Designing a minibinder against Bacillus ArsR

The target is ArsR from Bacillus: MKLVEKNLQTVTEKSVDMLKALGHPIRLQIVRYLISCKISNVTQIQTQLDIPQSTVSVHLAKLKSTRVLKSERRGLEMYYQVADNTAVDIVTLLCN

The starting binder is: SRSSLEERIEQMTNALSVFAEVLEEVESLDPEERRELFENKADDMADDFVDEDDEEDQQLAKRFRALAELILSLISNS

The two are predicted to dock like this:
Amino acid sequence: MKLVEKNLQTVTEKSVDMLKALGHPIRLQIVRYLISCKISNVTQIQTQLDIPQSTVSVHLAKLKSTRVLKSERRGLEMYYQVADNTAVDIVTLLCN
Amino acid sequence: SRSSLEERIEQMTNALSVFAEVLEEVESLDPEERRELFENKADDMADDFVDEDDEEDQQLAKRFRALAELILSLISNS
């Protein structure tokens, strides 16, 4: 059935996007940190991982665009959380 | 420098990239063909570590197989 094949193709494309997003050392570490602390902002992530703010921002944007993370503004700062339970499962499997 | 965790992170991100590439190319395969492909790829990657008779390498091989199963479950909801 073409409708069923379309849904599989969509699920496959989202899964590929998520795997590629997690398939980077800095991004995997960002997600691992956010799993442990639940929620964090750019400054805390930058300090924890000891990497430049511009690098953190690029990787957070990629993780957000693939829906691995979600963000919310709290005052003047942007906060991030893991939004995808499958991403939690993958990172927990790999890093524990 | 680098810790064993950082080395493991690089090994795992490489595995994620490999499985992402395989997943891109399996749309024409049926579910059993996909399962066999992912299992064989996980075994191929695990074989790179079996030559070093090391319990940490055996644990890594188990994680590759578990990752393959997790990925297969993502696409089996169709």

All structures here are predicted, and every binding outcome is computed from them rather than measured.

1. What happens when the binder's Leu23, in helix 1, is changed to Glu? Computed binding goes down sharply. Leucine rests against the target's Thr12, Ser15 and Val16. Glutamate keeps Val16 and forms a salt bridge with the target's Lys20, but leaves Thr12 and Ser15 and comes near the like charge of Glu13. The salt bridge apparently cannot repay the lost packing and the repulsion, so the starting design remains the baseline.

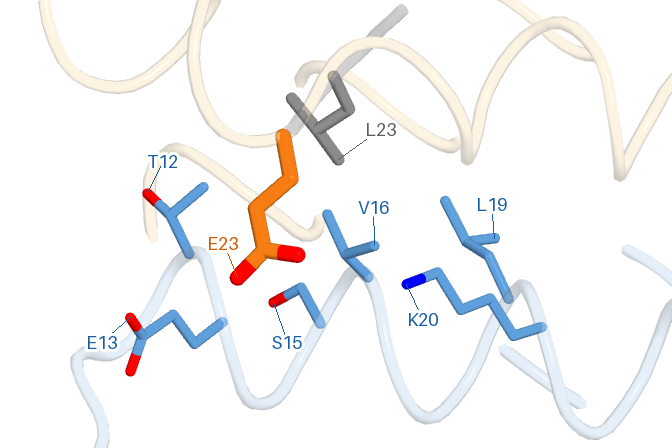
Leu23 to Glu, with the old side chain in gray, the new one in orange, and the target's Thr12, Glu13, Ser15, Val16, Leu19 and Lys20 in blue. In every panel, a dashed line is a polar contact in that particular model; the text follows the consensus of the predictions, so the two can differ.

2. How does a mutant with Ala20 to Met in helix 1 and Leu74 to Met in helix 3 fare? Its computed binding goes down a long way. Met20 extends from the target's Leu19 to Val16 and Lys20, while Met74 adds Ser15, Met18 and Leu19 to its Thr86 contact. Meanwhile the binder's Thr13, Leu16 and Leu23 lose contacts. The longer side chains may crowd the interface, though neither can be blamed alone.

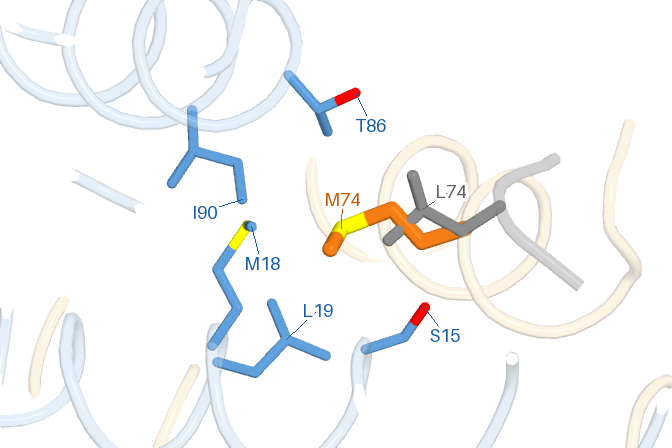
Leu74 to Met, with the target's Ser15, Met18, Leu19, Thr86 and Ile90.

3. What about Ile9 to Phe together with Phe19 to Leu, both in helix 1? Computed binding goes down steeply. Phe9 keeps the target's Leu28 and Gln29 and trades Pro25 for Arg32 and Cys95. The binder's Phe19 only grazes the target's Leu19, and its replacement makes no lasting contact. These changes do not readily explain so large a drop, and the baseline stays.

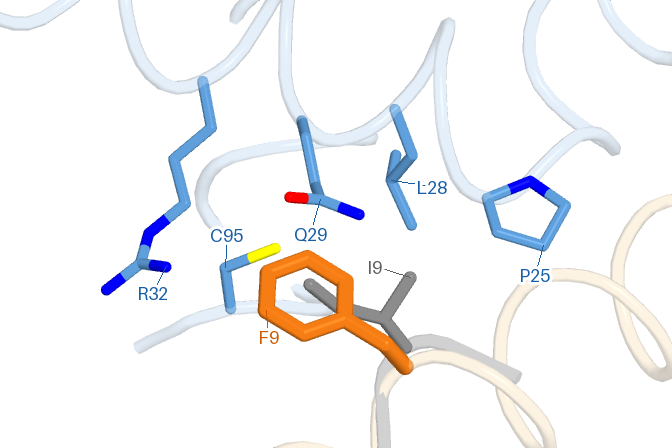
Ile9 to Phe, with the target's Pro25, Leu28, Gln29, Arg32 and Cys95.

4. What does Ala20 to Phe do on its own? Computed binding goes down heavily. Alanine sets its methyl group against the target's Leu19, but with phenylalanine the prediction cannot place the binder reliably, so there are no new contacts to interpret. A plausible reading is that the ring needs more room than this site offers.

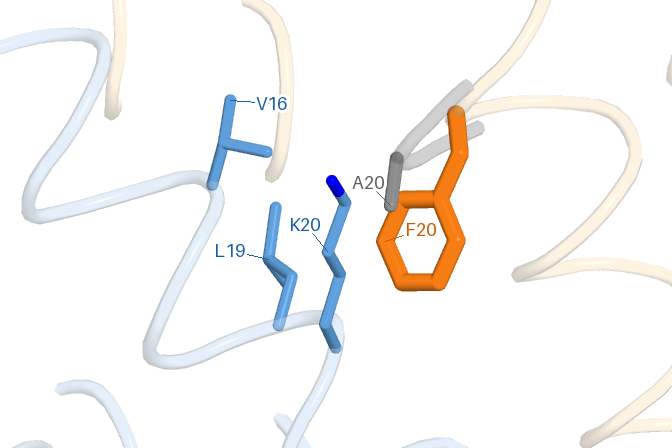
Ala20 to Phe, with the target's Val16, Leu19 and Lys20.

5. Suppose Leu70, in helix 3, is changed to Ser: what follows? Computed binding goes down by a wide margin. Leucine lies against the target's Asp89 and Ile90, whereas serine only brushes Thr86, Ile90 and Leu93. The binder's Arg63 also loses its hydrogen bond to the backbone of the target's Leu94. A small polar side chain probably leaves this largely nonpolar patch poorly covered.

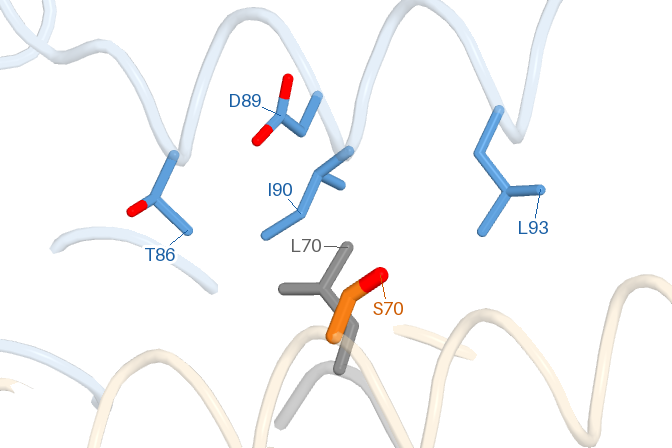
Leu70 to Ser, with the target's Thr86, Asp89, Ile90 and Leu93.

6. How does the design respond to Ile71 to Trp, also in helix 3? Computed binding goes far down. Isoleucine meets the target's Leu19, the same residue that the binder's Ala20 touches, while the tryptophan mutant yields no trustworthy arrangement of the two chains. Both side chains are hydrophobic, so the size and shape of the indole are the likelier problem.

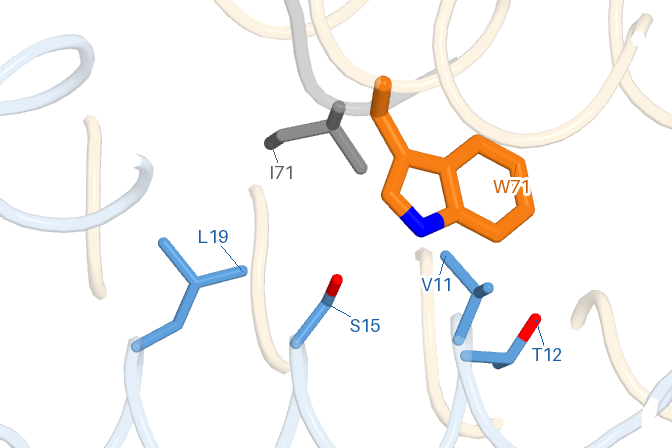
Ile71 to Trp, with the target's Val11, Thr12, Ser15 and Leu19.

7. What is the effect of Ala20 to Glu? Computed binding goes down sharply. Glutamate keeps the contact with the target's Leu19 and adds a hydrogen bond to the backbone of Lys20. However, the binder shifts, and its Thr13 loses the target's His24, Pro25 and Leu28. Accommodating the longer, charged side chain seems to cost packing farther along the helix.

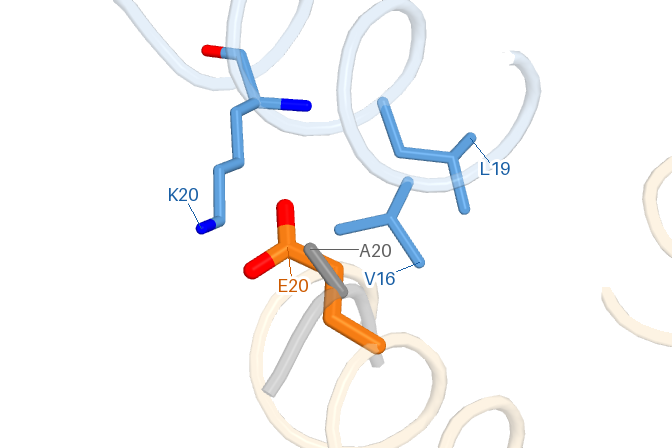
Ala20 to Glu, with the target's Val16, Leu19 and Lys20.

8. And with the opposite charge, Ala20 to Lys? Here computed binding goes down steeply too. Lysine reaches the target's Val16 and Lys20 as well as Leu19, but the binder's Thr13 loses the target's Leu28, and Arg63 loses its backbone hydrogen bond to Leu94. Since acidic, basic and aromatic replacements all fare badly, size is the simplest shared explanation.

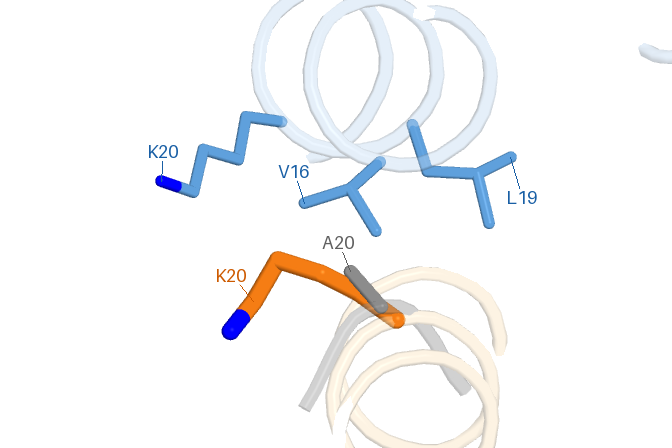
Ala20 to Lys, with the target's Val16, Leu19 and Lys20.

9. What comes of pairing Ile9 to Phe with Leu70 to Ile? Computed binding stays about level, and the baseline is kept. Phe9 again exchanges the target's Pro25 for Arg32 and Cys95, while Ile70 preserves leucine's contacts with Asp89 and Ile90. Phe9 is thus tolerated in this pairing, which casts suspicion on Phe19 to Leu in mutant 3. The binder's Phe19 may support its own fold, but that mutation is not tested alone.

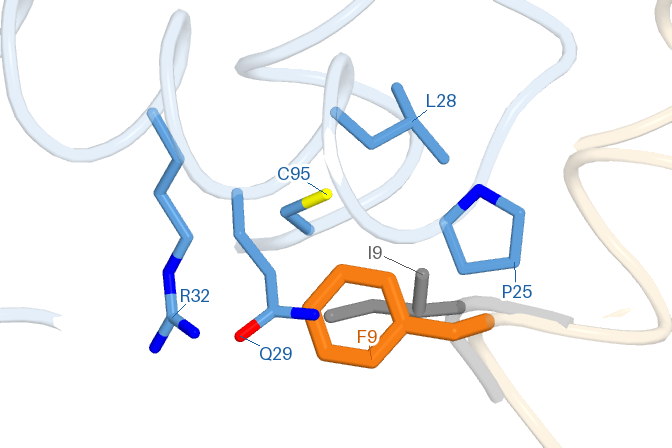
Ile9 to Phe, with the target's Pro25, Leu28, Gln29, Arg32 and Cys95.

10. Where does Met12 to Pro, in helix 1, combined with Leu70 to Phe leave the design? Computed binding is roughly unchanged, so neither mutation is adopted. Pro12 keeps the target's Leu94 and adds Cys95, and Phe70 spreads from Asp89 and Ile90 to Thr86 and Leu93. Proline usually strains a helix, so a cost there could be hiding a gain from the ring. The pair cannot settle that.

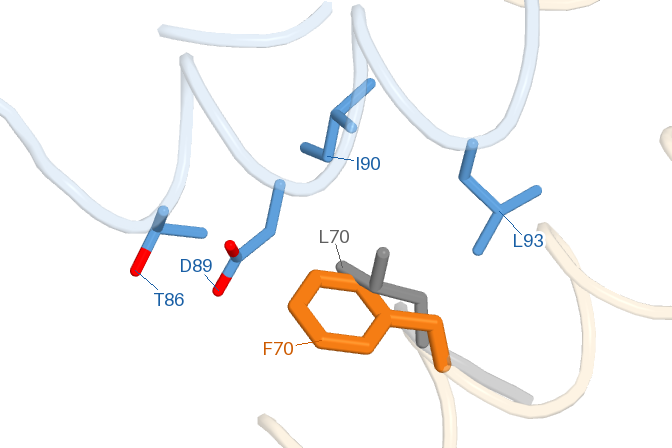
Leu70 to Phe, with the target's Thr86, Asp89, Ile90 and Leu93.

11. What happens with Ala20 to Ile plus Glu27 to His, in the loop after helix 1? Computed binding goes down clearly, though less than in the other position 20 mutants. His27 hydrogen bonds to the target's Gln9 and removes the like-charge pairing with Glu13. Ile20 touches the target's Lys20 as well as Leu19, but the binder's Ile9, Thr13 and Leu16 lose Pro25, Leu28 and Leu94, respectively. This fits crowding at position 20, although the two mutations cannot be separated.

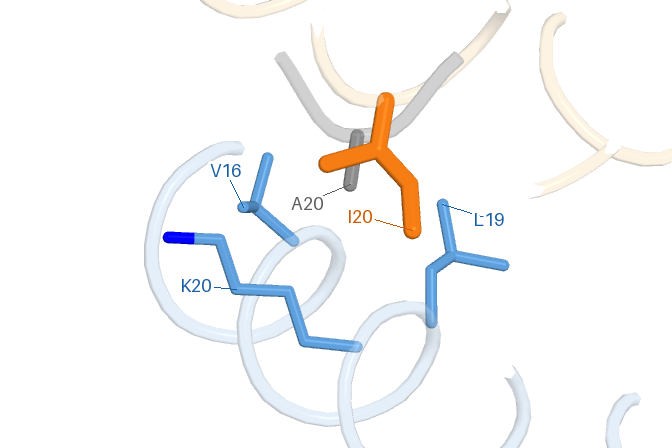
Ala20 to Ile, with the target's Val16, Leu19 and Lys20.

12. What does Leu5 to Asp, near the start of helix 1, do? Computed binding goes up clearly, and this mutant becomes the baseline. Leucine hardly reaches the target's Arg32, whereas aspartate forms a salt bridge with it. The gain probably comes from adding a complementary charge where there is little packing to give up. Compare position 23, where a new salt bridge comes at the expense of a well-seated leucine.

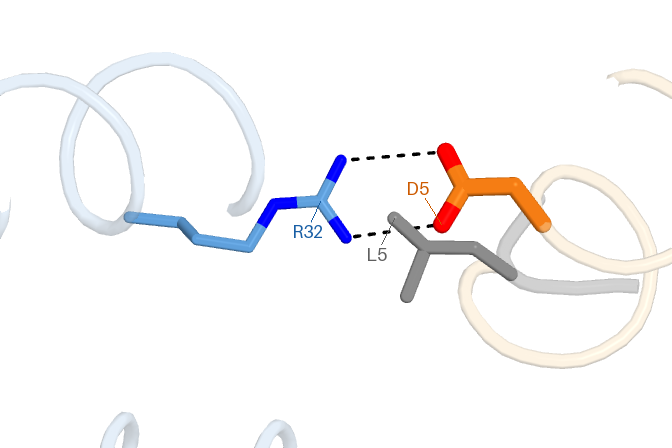
Leu5 to Asp, with the target's Arg32.

13. With Asp5 in place, how do Met12 to Phe in helix 1 and Arg63 to Lys in helix 3 fare together? Computed binding goes up by a clear margin, and both join the baseline. Phe12 extends methionine's contact with the target's Leu94 to Leu28 and Cys95, plausibly filling a hydrophobic patch more fully. Lys63 keeps the target's Leu94, adds Leu93, and hydrogen bonds to the backbone of Leu94 where arginine bonds to that of Asn96. The credit belongs to the pair.

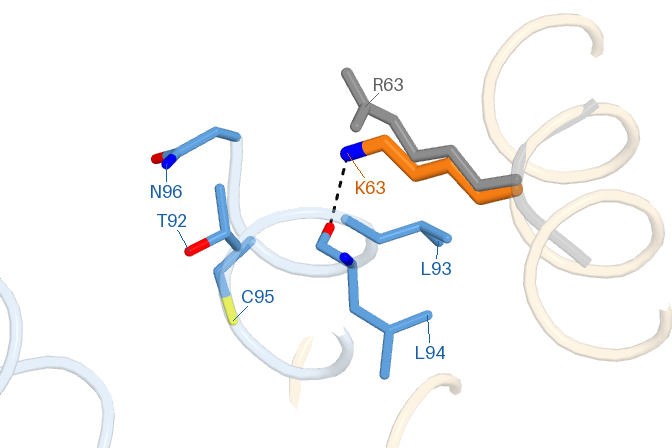
Arg63 to Lys, with the target's Thr92, Leu93, Leu94, Cys95 and Asn96.

14. What follows from Thr13 to Ala in helix 1 with Ser78 to Gln at the binder's C-terminus? Computed binding holds about steady, and the baseline stands. Ala13 keeps the target's Gly23, His24 and Pro25 but loses Leu28, and Gln78 touches Val11 as serine does. The binder's Phe12 also loses the target's Leu28, while Leu16 picks it up, so the packing seems to be redistributed with little net effect.

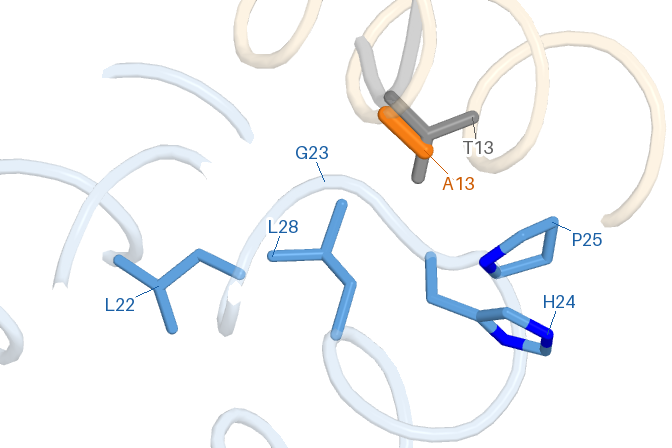
Thr13 to Ala, with the target's Leu22, Gly23, His24, Pro25 and Leu28.

15. How about Ser17 to Ala in helix 1? Computed binding hardly moves, and the mutation is set aside. Serine has only a glancing contact with the target's Gly23, and alanine has no consistent partner. The hydroxyl group appears to contribute little to this interface.

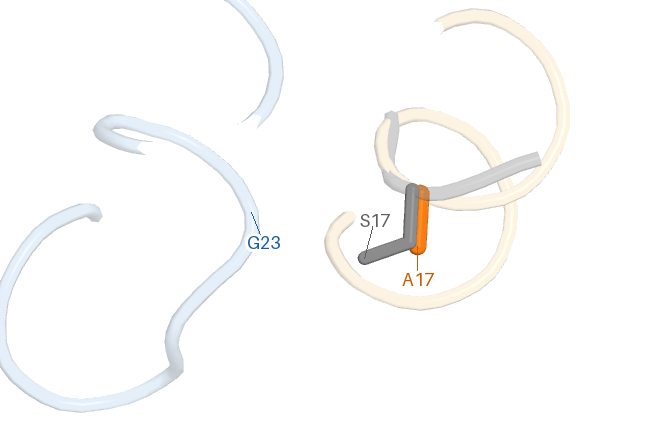
Ser17 to Ala, with the target's Gly23.

16. What does the design make of Ala66 to Gly in helix 3? Computed binding remains much the same, so alanine stays. Its methyl group rests on the target's Leu93, which glycine scarcely reaches, and the binder's Lys63 loses Leu93 as well. Contact with this leucine seems less important than the packing that position 70 provides nearby.

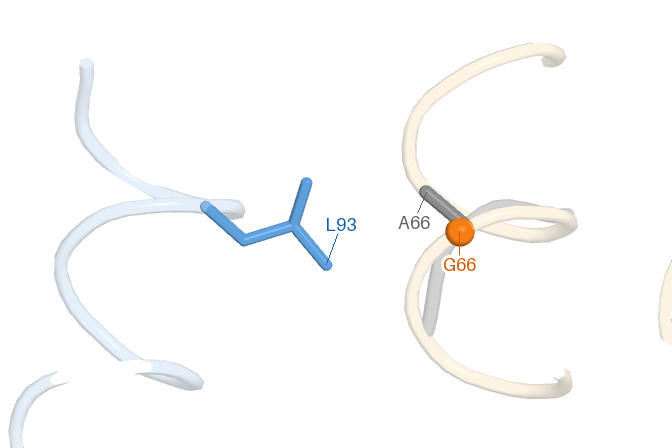
Ala66 to Gly, with the target's Leu93.

17. What does Thr13 to Ala do by itself? Computed binding is essentially unchanged, and threonine is retained. As in mutant 14, alanine holds the target's Gly23, His24 and Pro25 while Leu28 passes to the binder's Leu16. The binder's Ile9 and Glu10 also gain the target's Arg32 and Pro25, respectively. Neighbors appear to compensate for the smaller side chain, and the matching results suggest that Ser78 to Gln matters little.

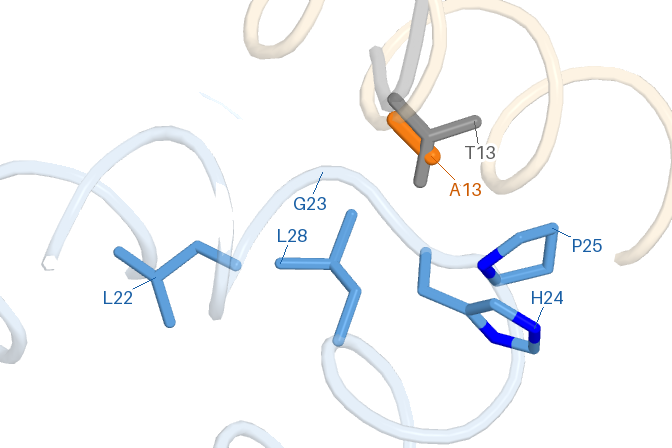
Thr13 to Ala, with the target's Leu22, Gly23, His24, Pro25 and Leu28.

The best design overall is mutant 13, carrying Leu5 to Asp, Met12 to Phe and Arg63 to Lys. Its computed binding is far above that of the start, and its interface is predicted with confidence.

Its sequence is: SRSSDEERIEQFTNALSVFAEVLEEVESLDPEERRELFENKADDMADDFVDEDDEEDQQLAKKFRALAELILSLISNS

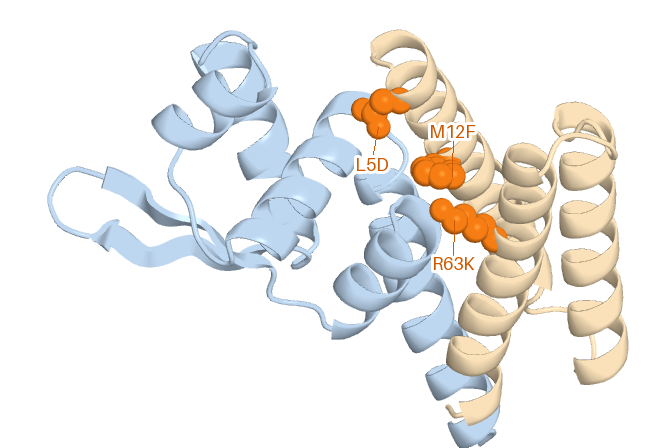
The final complex, with the target in pale blue, the binder in pale orange, and the side chains that differ from the start as orange spheres.

For this target, the predictions favor a mostly hydrophobic face built from binder helices 1 and 3. On helix 1, Ile9, Phe12 and Leu16 cover the target surface around Leu22, Pro25, Leu28 and Leu94, while Leu23 sits against Thr12, Ser15 and Val16. On helix 3, Leu67, Leu70, Ile71 and Leu74 meet the target's Leu19, Thr86, Ile90 and Leu94. Position 70 appears to need a sizable nonpolar side chain, with isoleucine and phenylalanine each tolerated in a double mutant.

Charges are favored where they complement the target without displacing packing: Asp5 pairs with the target's Arg32, and Glu24 with its Lys20. Lys63, bonded to the target's backbone at Leu94, is favored in combination with Phe12. Binder positions 13, 17 and 66 accept smaller residues without a predicted gain.

The predictions argue for keeping alanine at binder position 20, since every mutant with something larger there loses computed binding. They also disfavor glutamate at 23, serine at 70, tryptophan at 71 and, less certainly, leucine in place of the binder's Phe19.